A binder for this site on a PIN domain protein from Terriglobia faces a mixed surface, where hydrophobic side chains and exposed backbone lie beside both basic and acidic groups. It has to cover the first while finding polar partners for the rest. All structures here are models, and every statement about binding comes from a prediction, with nothing measured.

Target sequence: MVTYIDTNTVIFLHGGRLDRISTKAQGQIDTSDLAISPMVLLEIQMLYEKGKIKYDANRILSDLNQQIGLSVCQISMTSVVNSALAMSWTRDPGDRLITANAHANNESPLITSDRNIQDHYQNTIW

Starting 81-residue minibinder: RLTLLELRSNFLAAALSGPSGEDFSGWSAAEMVEYLKNRKGADFNEDLFQYDYDDDDDDMTFAERLLKQAEELAEMEKRQQ

The two are predicted to dock like this:
């Protein structure tokens, strides 16, 4: 089973802040194969460019791939966007594409602390 | 692959190493707690971590954050025994 994780959770995993990840989410992480939407990489890179985090997207992905097997989802952007077309509950393209990525993958679990996503995607874990 | 417990343990051991390069791999969380409580003026390797990523302001020093993390890990290790 593949579980998708959002941008903040990736950063907490890489940065040693497991205290910021809920017990339920930690349990899911330990029992699942882990993947991210490509949009998560873009968000990480933008945070790095703003000076908000110390490591860029390639470094974080490489480290977490080696440590916990984190992979990047390979489904087509068309498939993801098709799932996103109905998600009018958000105007944030990042949140929308990240949620749609999990949805397009057989409604896979998505780990996120984001309340708006939790309220509108049934298979969130936190 | 590592479990999250192993990942957390590895992060703490790396933070404790500091410029001295002392090896804390293989230490239990309880040993790390005791070490942190008794070590004053320690020079930790805080550059490896993203302890200030999110926008939450909190007034803990890095050493206080490490101690809290080690205490939480020790509690998790007790529950797994």
């Amino acid at each position: 089973m593949v579980t998708y994780i959002d941008t903040n959770t990736v950063i907490f995993l890489h940065g040693g802040r497991l205290d910021r990840i809920s017990t339920k989410a930690q349990g899911q992480i330990d029992t699942s194969d882990l993947a991210i939407s490509p949009m998560v990489l873009l968000e990480i890179q933008m945070l790095y460019e703003k000076g908000k985090i110390k490591y860029d997207a390639n470094r974080i992905l490489s480290d977490l791939n080696q440590q916990i097997g984190l992979s990047v989802c390979q489904i087509s952007m068309t498939s993801v966007v098709n799932s996103a077309l109905a998600m009018s509950w958000t105007r944030d393209p990042g949140d929308r594409l990240i949620t749609a990525n999990a949805h397009a993958n057989n409604e896979s679990p998505l780990i996120t602390s984001d309340r708006n996503i939790q309220d509108h995607y049934q298979n969130t874990i936190w | 692959r590592l479990t999250l417990l192993e990942l957390r343990s590895n992060f703490l051991a790396a933070a404790l190493s500091g410029p001295s390069g002392e090896d804390f791999s293989g230490w239990s969380a309880a040993e790390m707690v005791e070490y942190l409580k008794n070590r004053k003026g320690a020079d930790f390797n805080e550059d490896l971590f993203q302890y200030d990523y999110d926008d939450d302001d909190d007034d803990m020093t890095f050493a206080e954050r490490l101690l809290k993390q080690a205490e939480e890990l020790a509690e998790m290790e007790k529950r797994q025994q």

In the starting model, the binder's N-terminus and first helix lie against target Gly16, Leu18, Asp30, Gln67 and Ile68. A long binder loop follows the backbone of target Lys54 and Tyr55, sets Tyr53 among hydrophobic residues and offers acidic groups to target Arg20. The third helix meets target Asp19. Mutations always refer to the binder, and each variant is made from, and compared with, the best so far, called the working design.

Leu2Val, Leu7Ala, Arg8Leu and Leu48Ala together are computed to be strongly unfavorable, and the starting design stays. Binder Leu2 and Leu7 had rested against target Gln67, and Arg8 against target Leu18. Shorter side chains may leave that surface uncovered, but the variant has no reliable placement from which to judge.

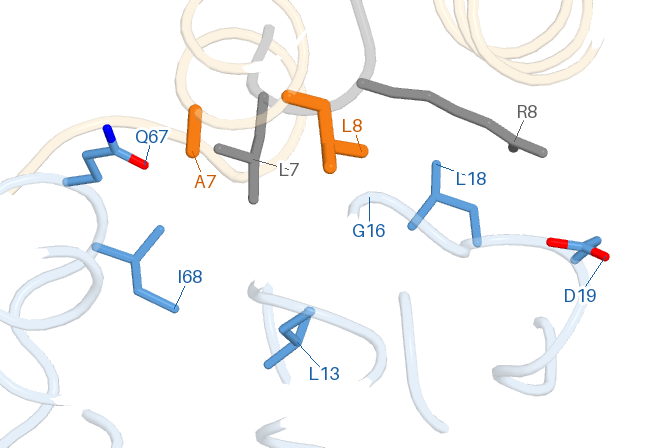
Arg8Leu and Leu7Ala near target Leu18, Gln67 and Ile68, with old side chains gray, new ones orange and target residues blue. Only one of the repeated predictions is pictured each time, with dashes for its possible hydrogen bonds; the description keeps to bonds found in a majority of the models.

With Arg8Gln, Tyr51Pro, Asp56Glu and Glu72Ala, predicted affinity is much higher, and this becomes the working design. In the first helix, Gln8 keeps the contact with target Leu18 and adds a hydrogen bond to the backbone of target Gly16. Ala72 settles against target Asp19, where a glutamate may have been repelled. In the loop, Pro51 only grazes the target, Glu56 retains the salt bridge to target Arg20, and Asp52 now pairs with target Arg17 and Arg20. No one mutation can take the credit.

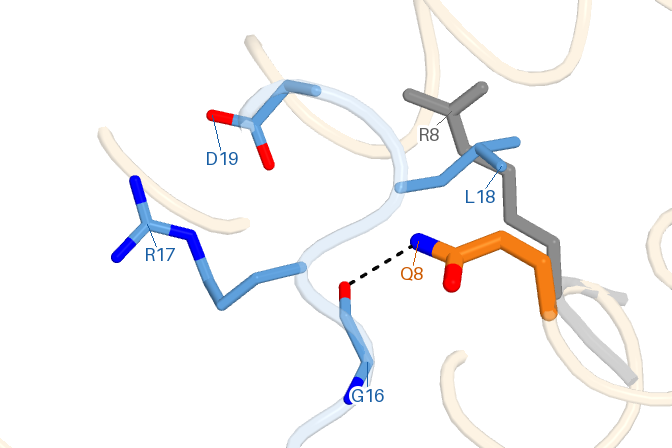
Arg8Gln beside target Gly16, Arg17, Leu18 and Asp19.

Arg1Met, Tyr53Arg, Asp55Glu and Glu56Leu are predicted to be very harmful and are dropped. Binder Tyr53 had nestled among target Ile11, Phe12, Leu47 and Ile53 while hydrogen bonding to target Asn8. Arginine keeps only the hydrogen bond, suggesting that this hydrophobic patch suits a ring better than a charge. Met1 loses a bond to the backbone of target Ser32, and Leu56 gives up the salt bridge to target Arg20, although Glu55 forms new ones.

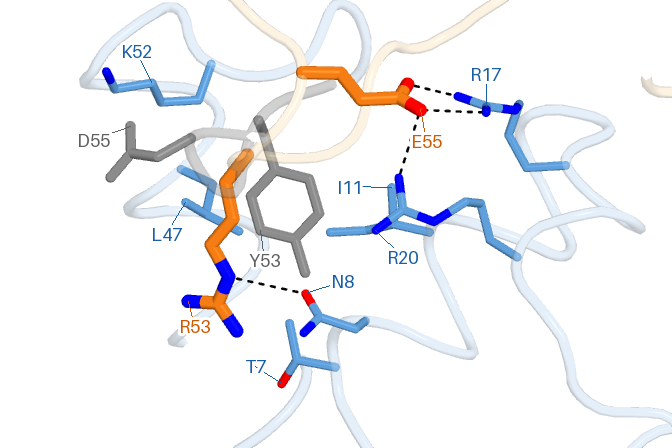
Tyr53Arg and Asp55Glu with target Asn8, Ile11, Arg17, Arg20 and Leu47.

The combination of Thr3His, Phe11Ser, Asp52Pro and Leu73Met gives much lower predicted affinity and is discarded. Serine cannot cover target Gly15 and Gly16 as binder Phe11 did, and proline removes the charge that binder Asp52 offered the target arginines. With no dependable model of the complex, these remain only possible causes.

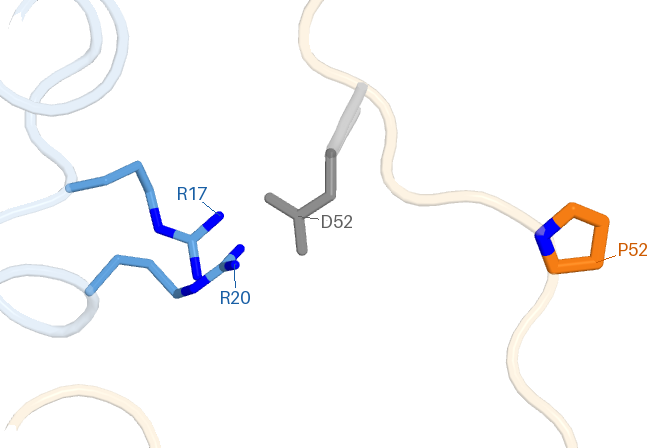
Asp52Pro near target Arg17 and Arg20, with the variant overlaid on the earlier design's pose.

Leu2Gln, Glu22Lys, Ala30Glu and Phe62Tyr are predicted to be helpful, and all are carried forward. Only position 2, in the N-terminal loop, steadily touches the target, and glutamine keeps leucine's backbone hydrogen bond and packing with target Gln67. Elsewhere binder Leu7 reaches target Ile68 and Gln8 bonds to the backbone of target Leu18, while Glu56 loses its salt bridge. These shifts do not clearly explain the gain.

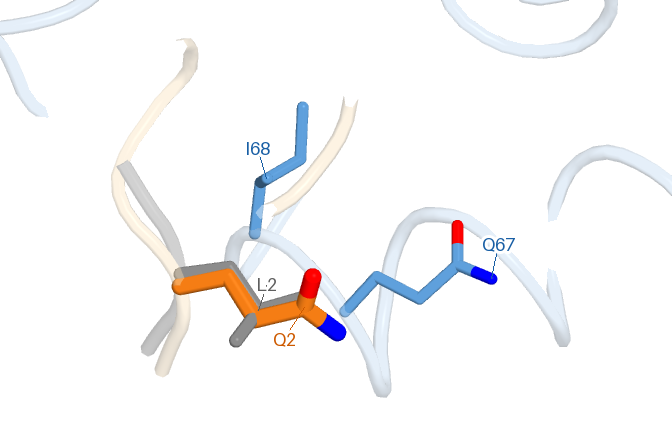
Leu2Gln next to target Gln67 and Ile68.

Gly26Asn, Trp27Tyr and Lys78Arg leave predicted affinity about the same and are not adopted. These loop and third-helix positions have no lasting contact with the target before or after, which fits the outcome.

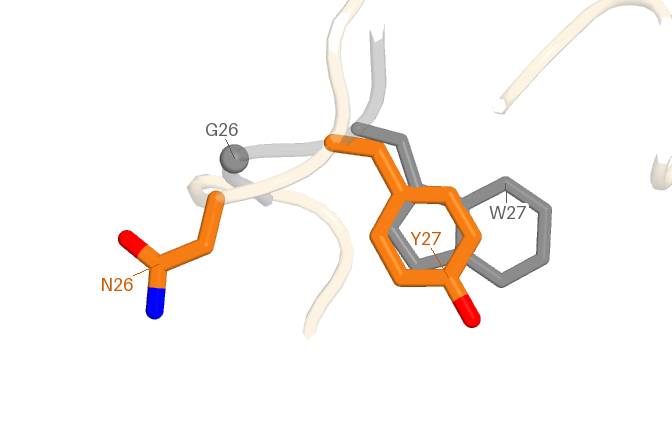
Gly26Asn and Trp27Tyr, with no target residue near enough to draw.

A variant carrying Gln2Leu, Gln8Leu, Phe49Asp and Tyr53Asp is computed to be strongly unfavorable and is set aside. It cannot be positioned on the target with confidence. Aspartate would bring a small, charged group to the hydrophobic patch that held binder Tyr53, and Leu8 has no side-chain amide for the target backbone. Either could contribute.

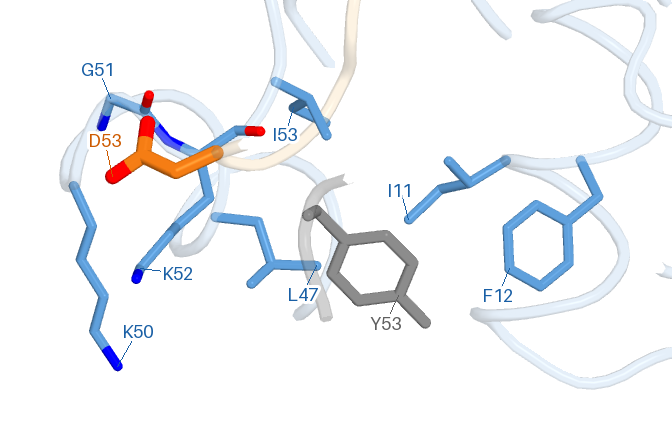
Tyr53Asp near target Ile11, Phe12, Leu47 and Ile53, with the variant superposed on the earlier design's pose.

For Asn38Lys, Glu46Pro and Asp52Asn, predicted affinity is higher, and the working design takes all three. Lys38 lies away from the interface, and Pro46 keeps the backbone hydrogen bond to target Lys54, which needs no particular side chain. Asn52 surrenders the salt bridges to target Arg17 and Arg20, but binder Glu56 and Asp57 now pair with Arg20. The acidic loop apparently can supply that charge from several positions.

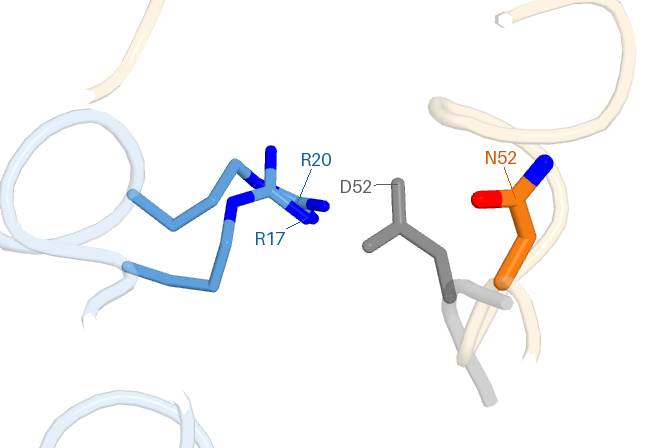
Asp52Asn with target Arg17 and Arg20.

Gln8Glu, Tyr53Glu, Lys68Arg and Arg79Lys are predicted to be very harmful, so none is kept. No credible complex emerges. Glutamate would place a charge on the hydrophobic patch at binder position 53 and, unlike Gln8, cannot donate a hydrogen bond to a backbone carbonyl. In the third helix, Lys68 had touched target Asp19 and Arg79 had bonded to target Gln26, but both replacements retain their charge.

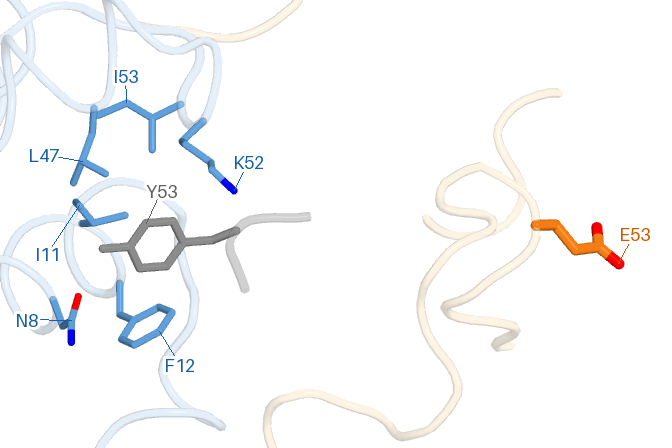
Tyr53Glu among target Asn8, Ile11, Phe12, Leu47 and Ile53, with the variant placed on the earlier design's pose.

The loop mutations Phe44Leu, Asp47Glu, Phe49Gln and Asp58Glu are computed to be favorable and enter the working design. Glu47 preserves backbone hydrogen bonds to target Lys54 and Tyr55, whereas Gln49 lets go of its bond to Lys54. Binder Gln50 regains a bond to that residue's backbone, and Pro51 leans on target Lys52. As positions 44 and 58 make no steady contact, the gain may reflect a better-seated loop.

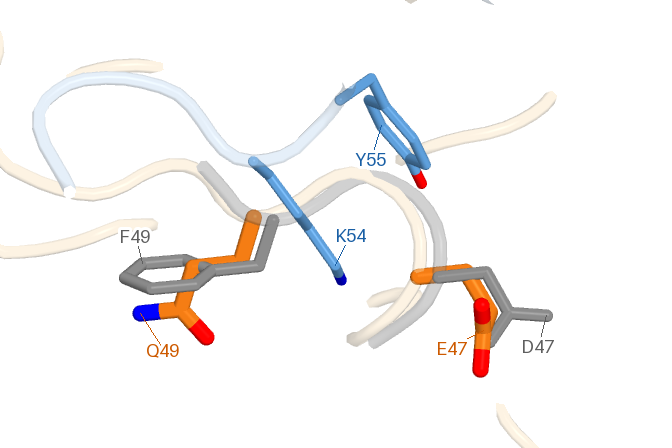
Asp47Glu and Phe49Gln alongside target Lys54 and Tyr55.

Predicted affinity for the Gln2Leu, Leu4Ser, Asn52Asp and Glu56Asp variant is lower, and the working design stands. At the start of the first helix, Ser4 adds a hydrogen bond to target Asp30 but loses leucine's contact with target Gln26. Asp56 pairs with both target Arg17 and Arg20, while binder Asp57 loses its bridge. Leu2 keeps the old contacts, and Asp52 finds no partner. The new polar bonds may not repay the lost packing.

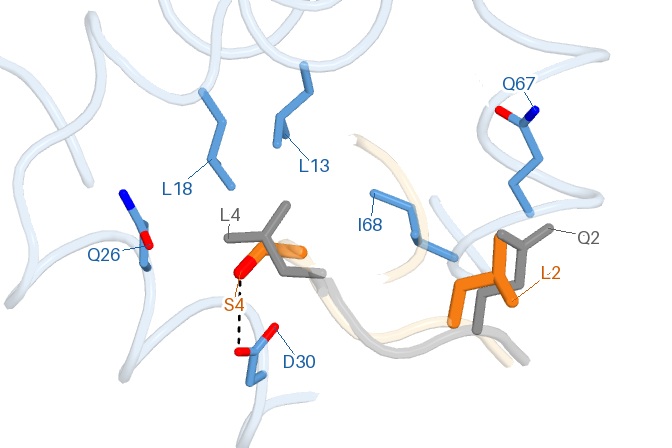
Leu4Ser and Gln2Leu with target Leu18, Gln26, Asp30 and Gln67.

Leu48Lys, Tyr53Lys and Lys68Arg are computed to be unfavorable and are not retained. Binder Lys53 abandons both the hydrophobic patch and target Asn8. Arg68 still touches target Asp19, and binder Leu48 had hardly engaged the target, so losing the tyrosine is the likeliest cause.

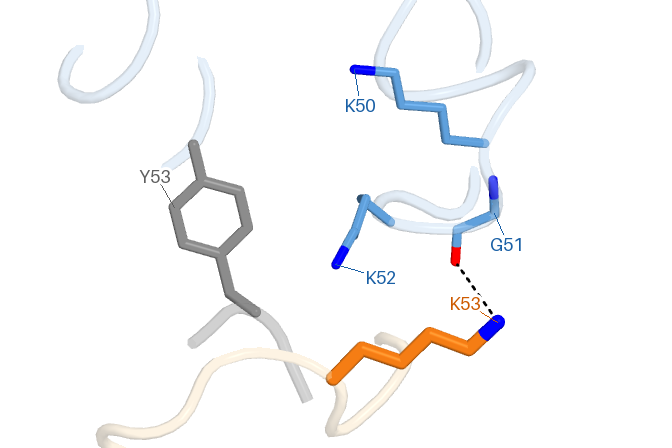
Tyr53Lys near target Lys50, Gly51 and Lys52, with the old binder overlaid on the new pose.

Leu7Tyr, Gln50Glu, Glu56Lys and Lys68Leu are predicted to be harmless but bring no clear gain, and are left out. Tyr7 extends beyond target Gln67 to His14, Leu64 and Ile68, and hydrogen bonds to the His14 backbone. Against that, Lys56 puts a positive charge beside target Arg20, and Glu50 loses the bond to target Lys54. Leu68 still meets target Asp19. Gains and losses may cancel.

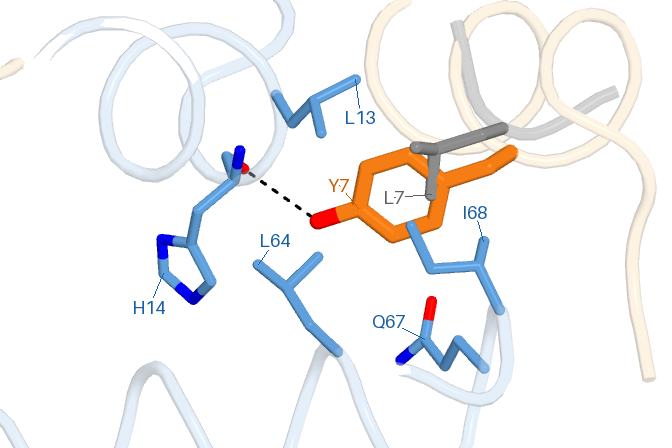
Leu7Tyr with target His14, Leu64, Gln67 and Ile68.

With Leu4Tyr, Leu7Val and Phe11Asn, all in the first helix, predicted affinity is lower and the working design is unchanged. Val7 still touches target Gln67, but the bulky Tyr4 trades target Gln26 and Asp30 for Leu13, Gln67 and Ile68, and binder Gln2 loses its hold on target Gln67. Asn11 no longer covers target Gly15 and Gly16, where the absence of side chains plausibly suits a flat ring.

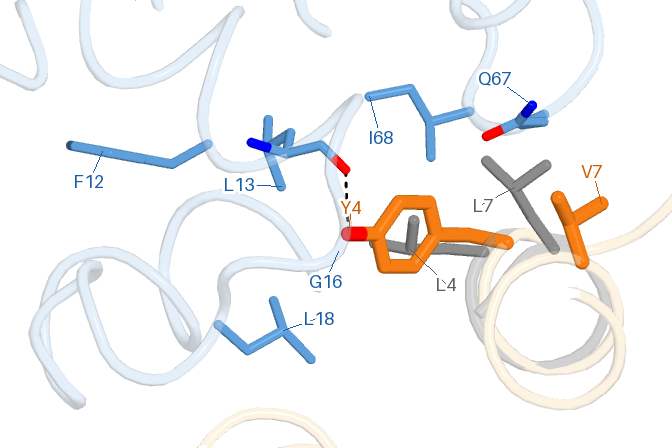
Leu4Tyr and Leu7Val near target Leu13, Leu18, Gln67 and Ile68, with the old binder superposed on the new pose.

Gln8Leu, Phe11Tyr, Gln50Pro and Tyr53Phe are computed to be strongly unfavorable and go no further. Phe53 keeps the ring but cannot hydrogen bond to target Asn8, Leu8 and Pro50 remove amides from positions that bonded to the target backbone, and Tyr11 adds a hydroxyl near the target glycines. The binding mode is too uncertain to separate these effects.

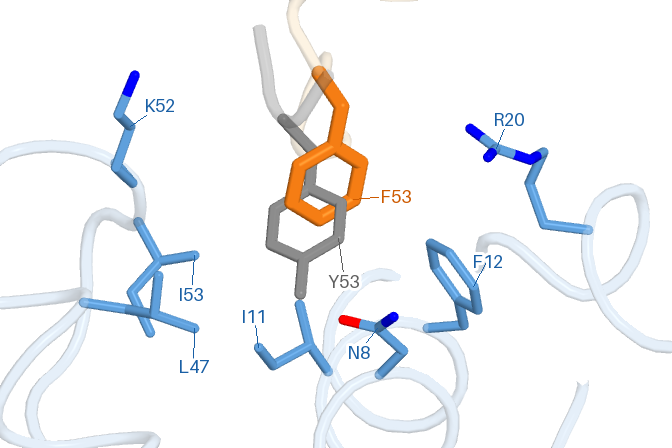
Tyr53Phe with target Asn8, Ile11, Phe12, Leu47 and Ile53.

Introducing Gln2Leu, Thr3Ser, Gln8Arg and Pro51Tyr gives much lower predicted affinity, and the variant is dropped. Arg8 keeps glutamine's contacts, though it brings positive charge toward target Arg17, and Ser3 remains peripheral. Tyr51 spreads along target Gly51 to Lys54, while binder Gln50 loses target Lys54, Gln69 loses its bond to target Gly16, and Leu2 keeps only a backbone bond to target Gln67. The contacts do not readily explain so large a fall.

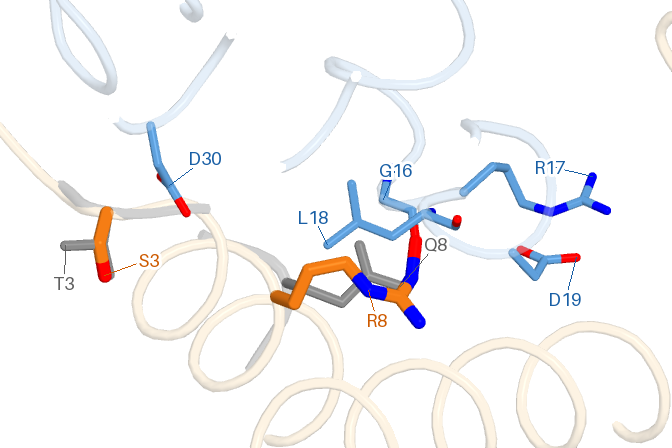
Gln8Arg and Thr3Ser with target Gly16, Arg17, Leu18 and Asp30.

Gln8Val, Lys68Arg, Arg79Asn and Gln80Asn are computed to be roughly neutral and are not taken up. Val8 lies against target Gly16 and Leu18 without a hydrogen bond, Arg68 stays by target Asp19, and Asn79 releases target Thr23 and Gln26. Neither the amide at binder position 8 nor the arginine near the C-terminus therefore appears essential.

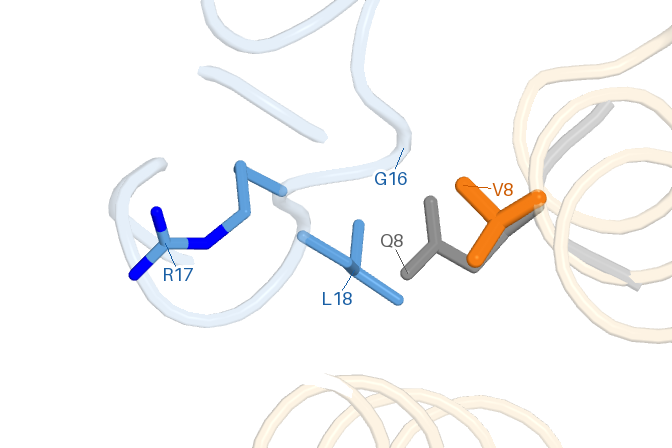
Gln8Val beside target Gly16, Arg17 and Leu18.

Leu7Phe, Gln8Met, Glu47Gln and Gln69Arg are predicted to be very harmful and are discarded. Phe7 and Met8 widen their hydrophobic contacts, but Met8 and Arg69 both lose hydrogen bonds to the target Gly16 backbone, and Gln47 loses one to target Tyr55. From the third helix, Arg69 also sets its charge against target Arg17, a repulsion that may outweigh the added packing.

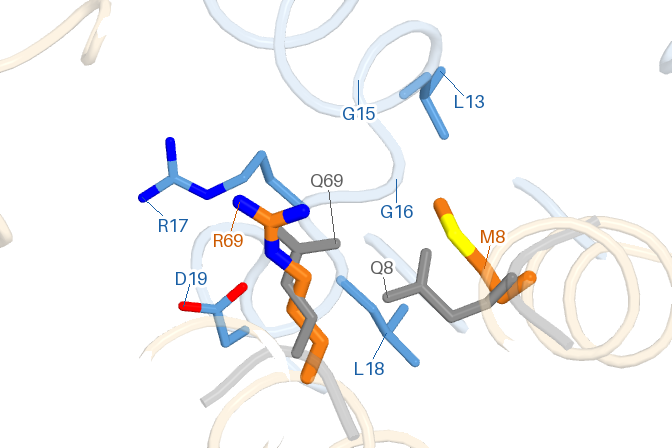
Gln69Arg and Gln8Met near target Leu13, Gly16, Arg17 and Leu18.

The best design overall is the one completed by Phe44Leu, Asp47Glu, Phe49Gln and Asp58Glu. Its interface is modelled with confidence, and its predicted affinity is much higher than that of the starting design.

Final sequence: RQTLLELQSNFLAAALSGPSGKDFSGWSAEEMVEYLKKRKGADLNPELQQPNYDDEDEDMTYAERLLKQAEALAEMEKRQQ

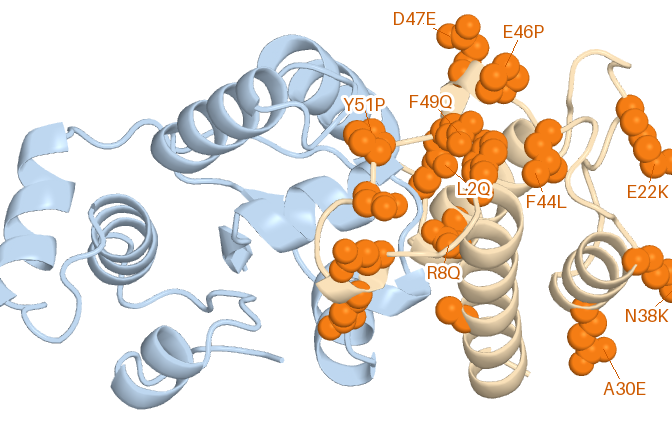
The final complex, with the target pale blue, the binder pale orange and side chains that differ from the start as orange spheres.

The predictions most consistently favor tyrosine at binder position 53, with its ring against target Ile11, Phe12, Leu47 and Ile53 and a hydrogen bond to target Asn8. Every variant replacing it fares worse, though each carries other mutations too. With the same caveat, they favor binder Phe11 over the target glycines and Leu4 against target Leu18 and Gln26. At position 8, glutamine suits target Gly16 and Leu18, and valine appears tolerated, while position 7 seems to have room for tyrosine.

Around these positions, the models favor backbone hydrogen bonds from binder Gln2 to target Gln67 and from binder Pro46 and Glu47 to the target segment at Lys54 and Tyr55. They also favor acidic loop residues facing target Arg17 and Arg20, neutral Gln69 beside target Gly16, and a small Ala72 by target Asp19. They argue against charged groups at binder position 53, small polar replacements for Leu4 or Phe11, and added positive charge next to target Arg17.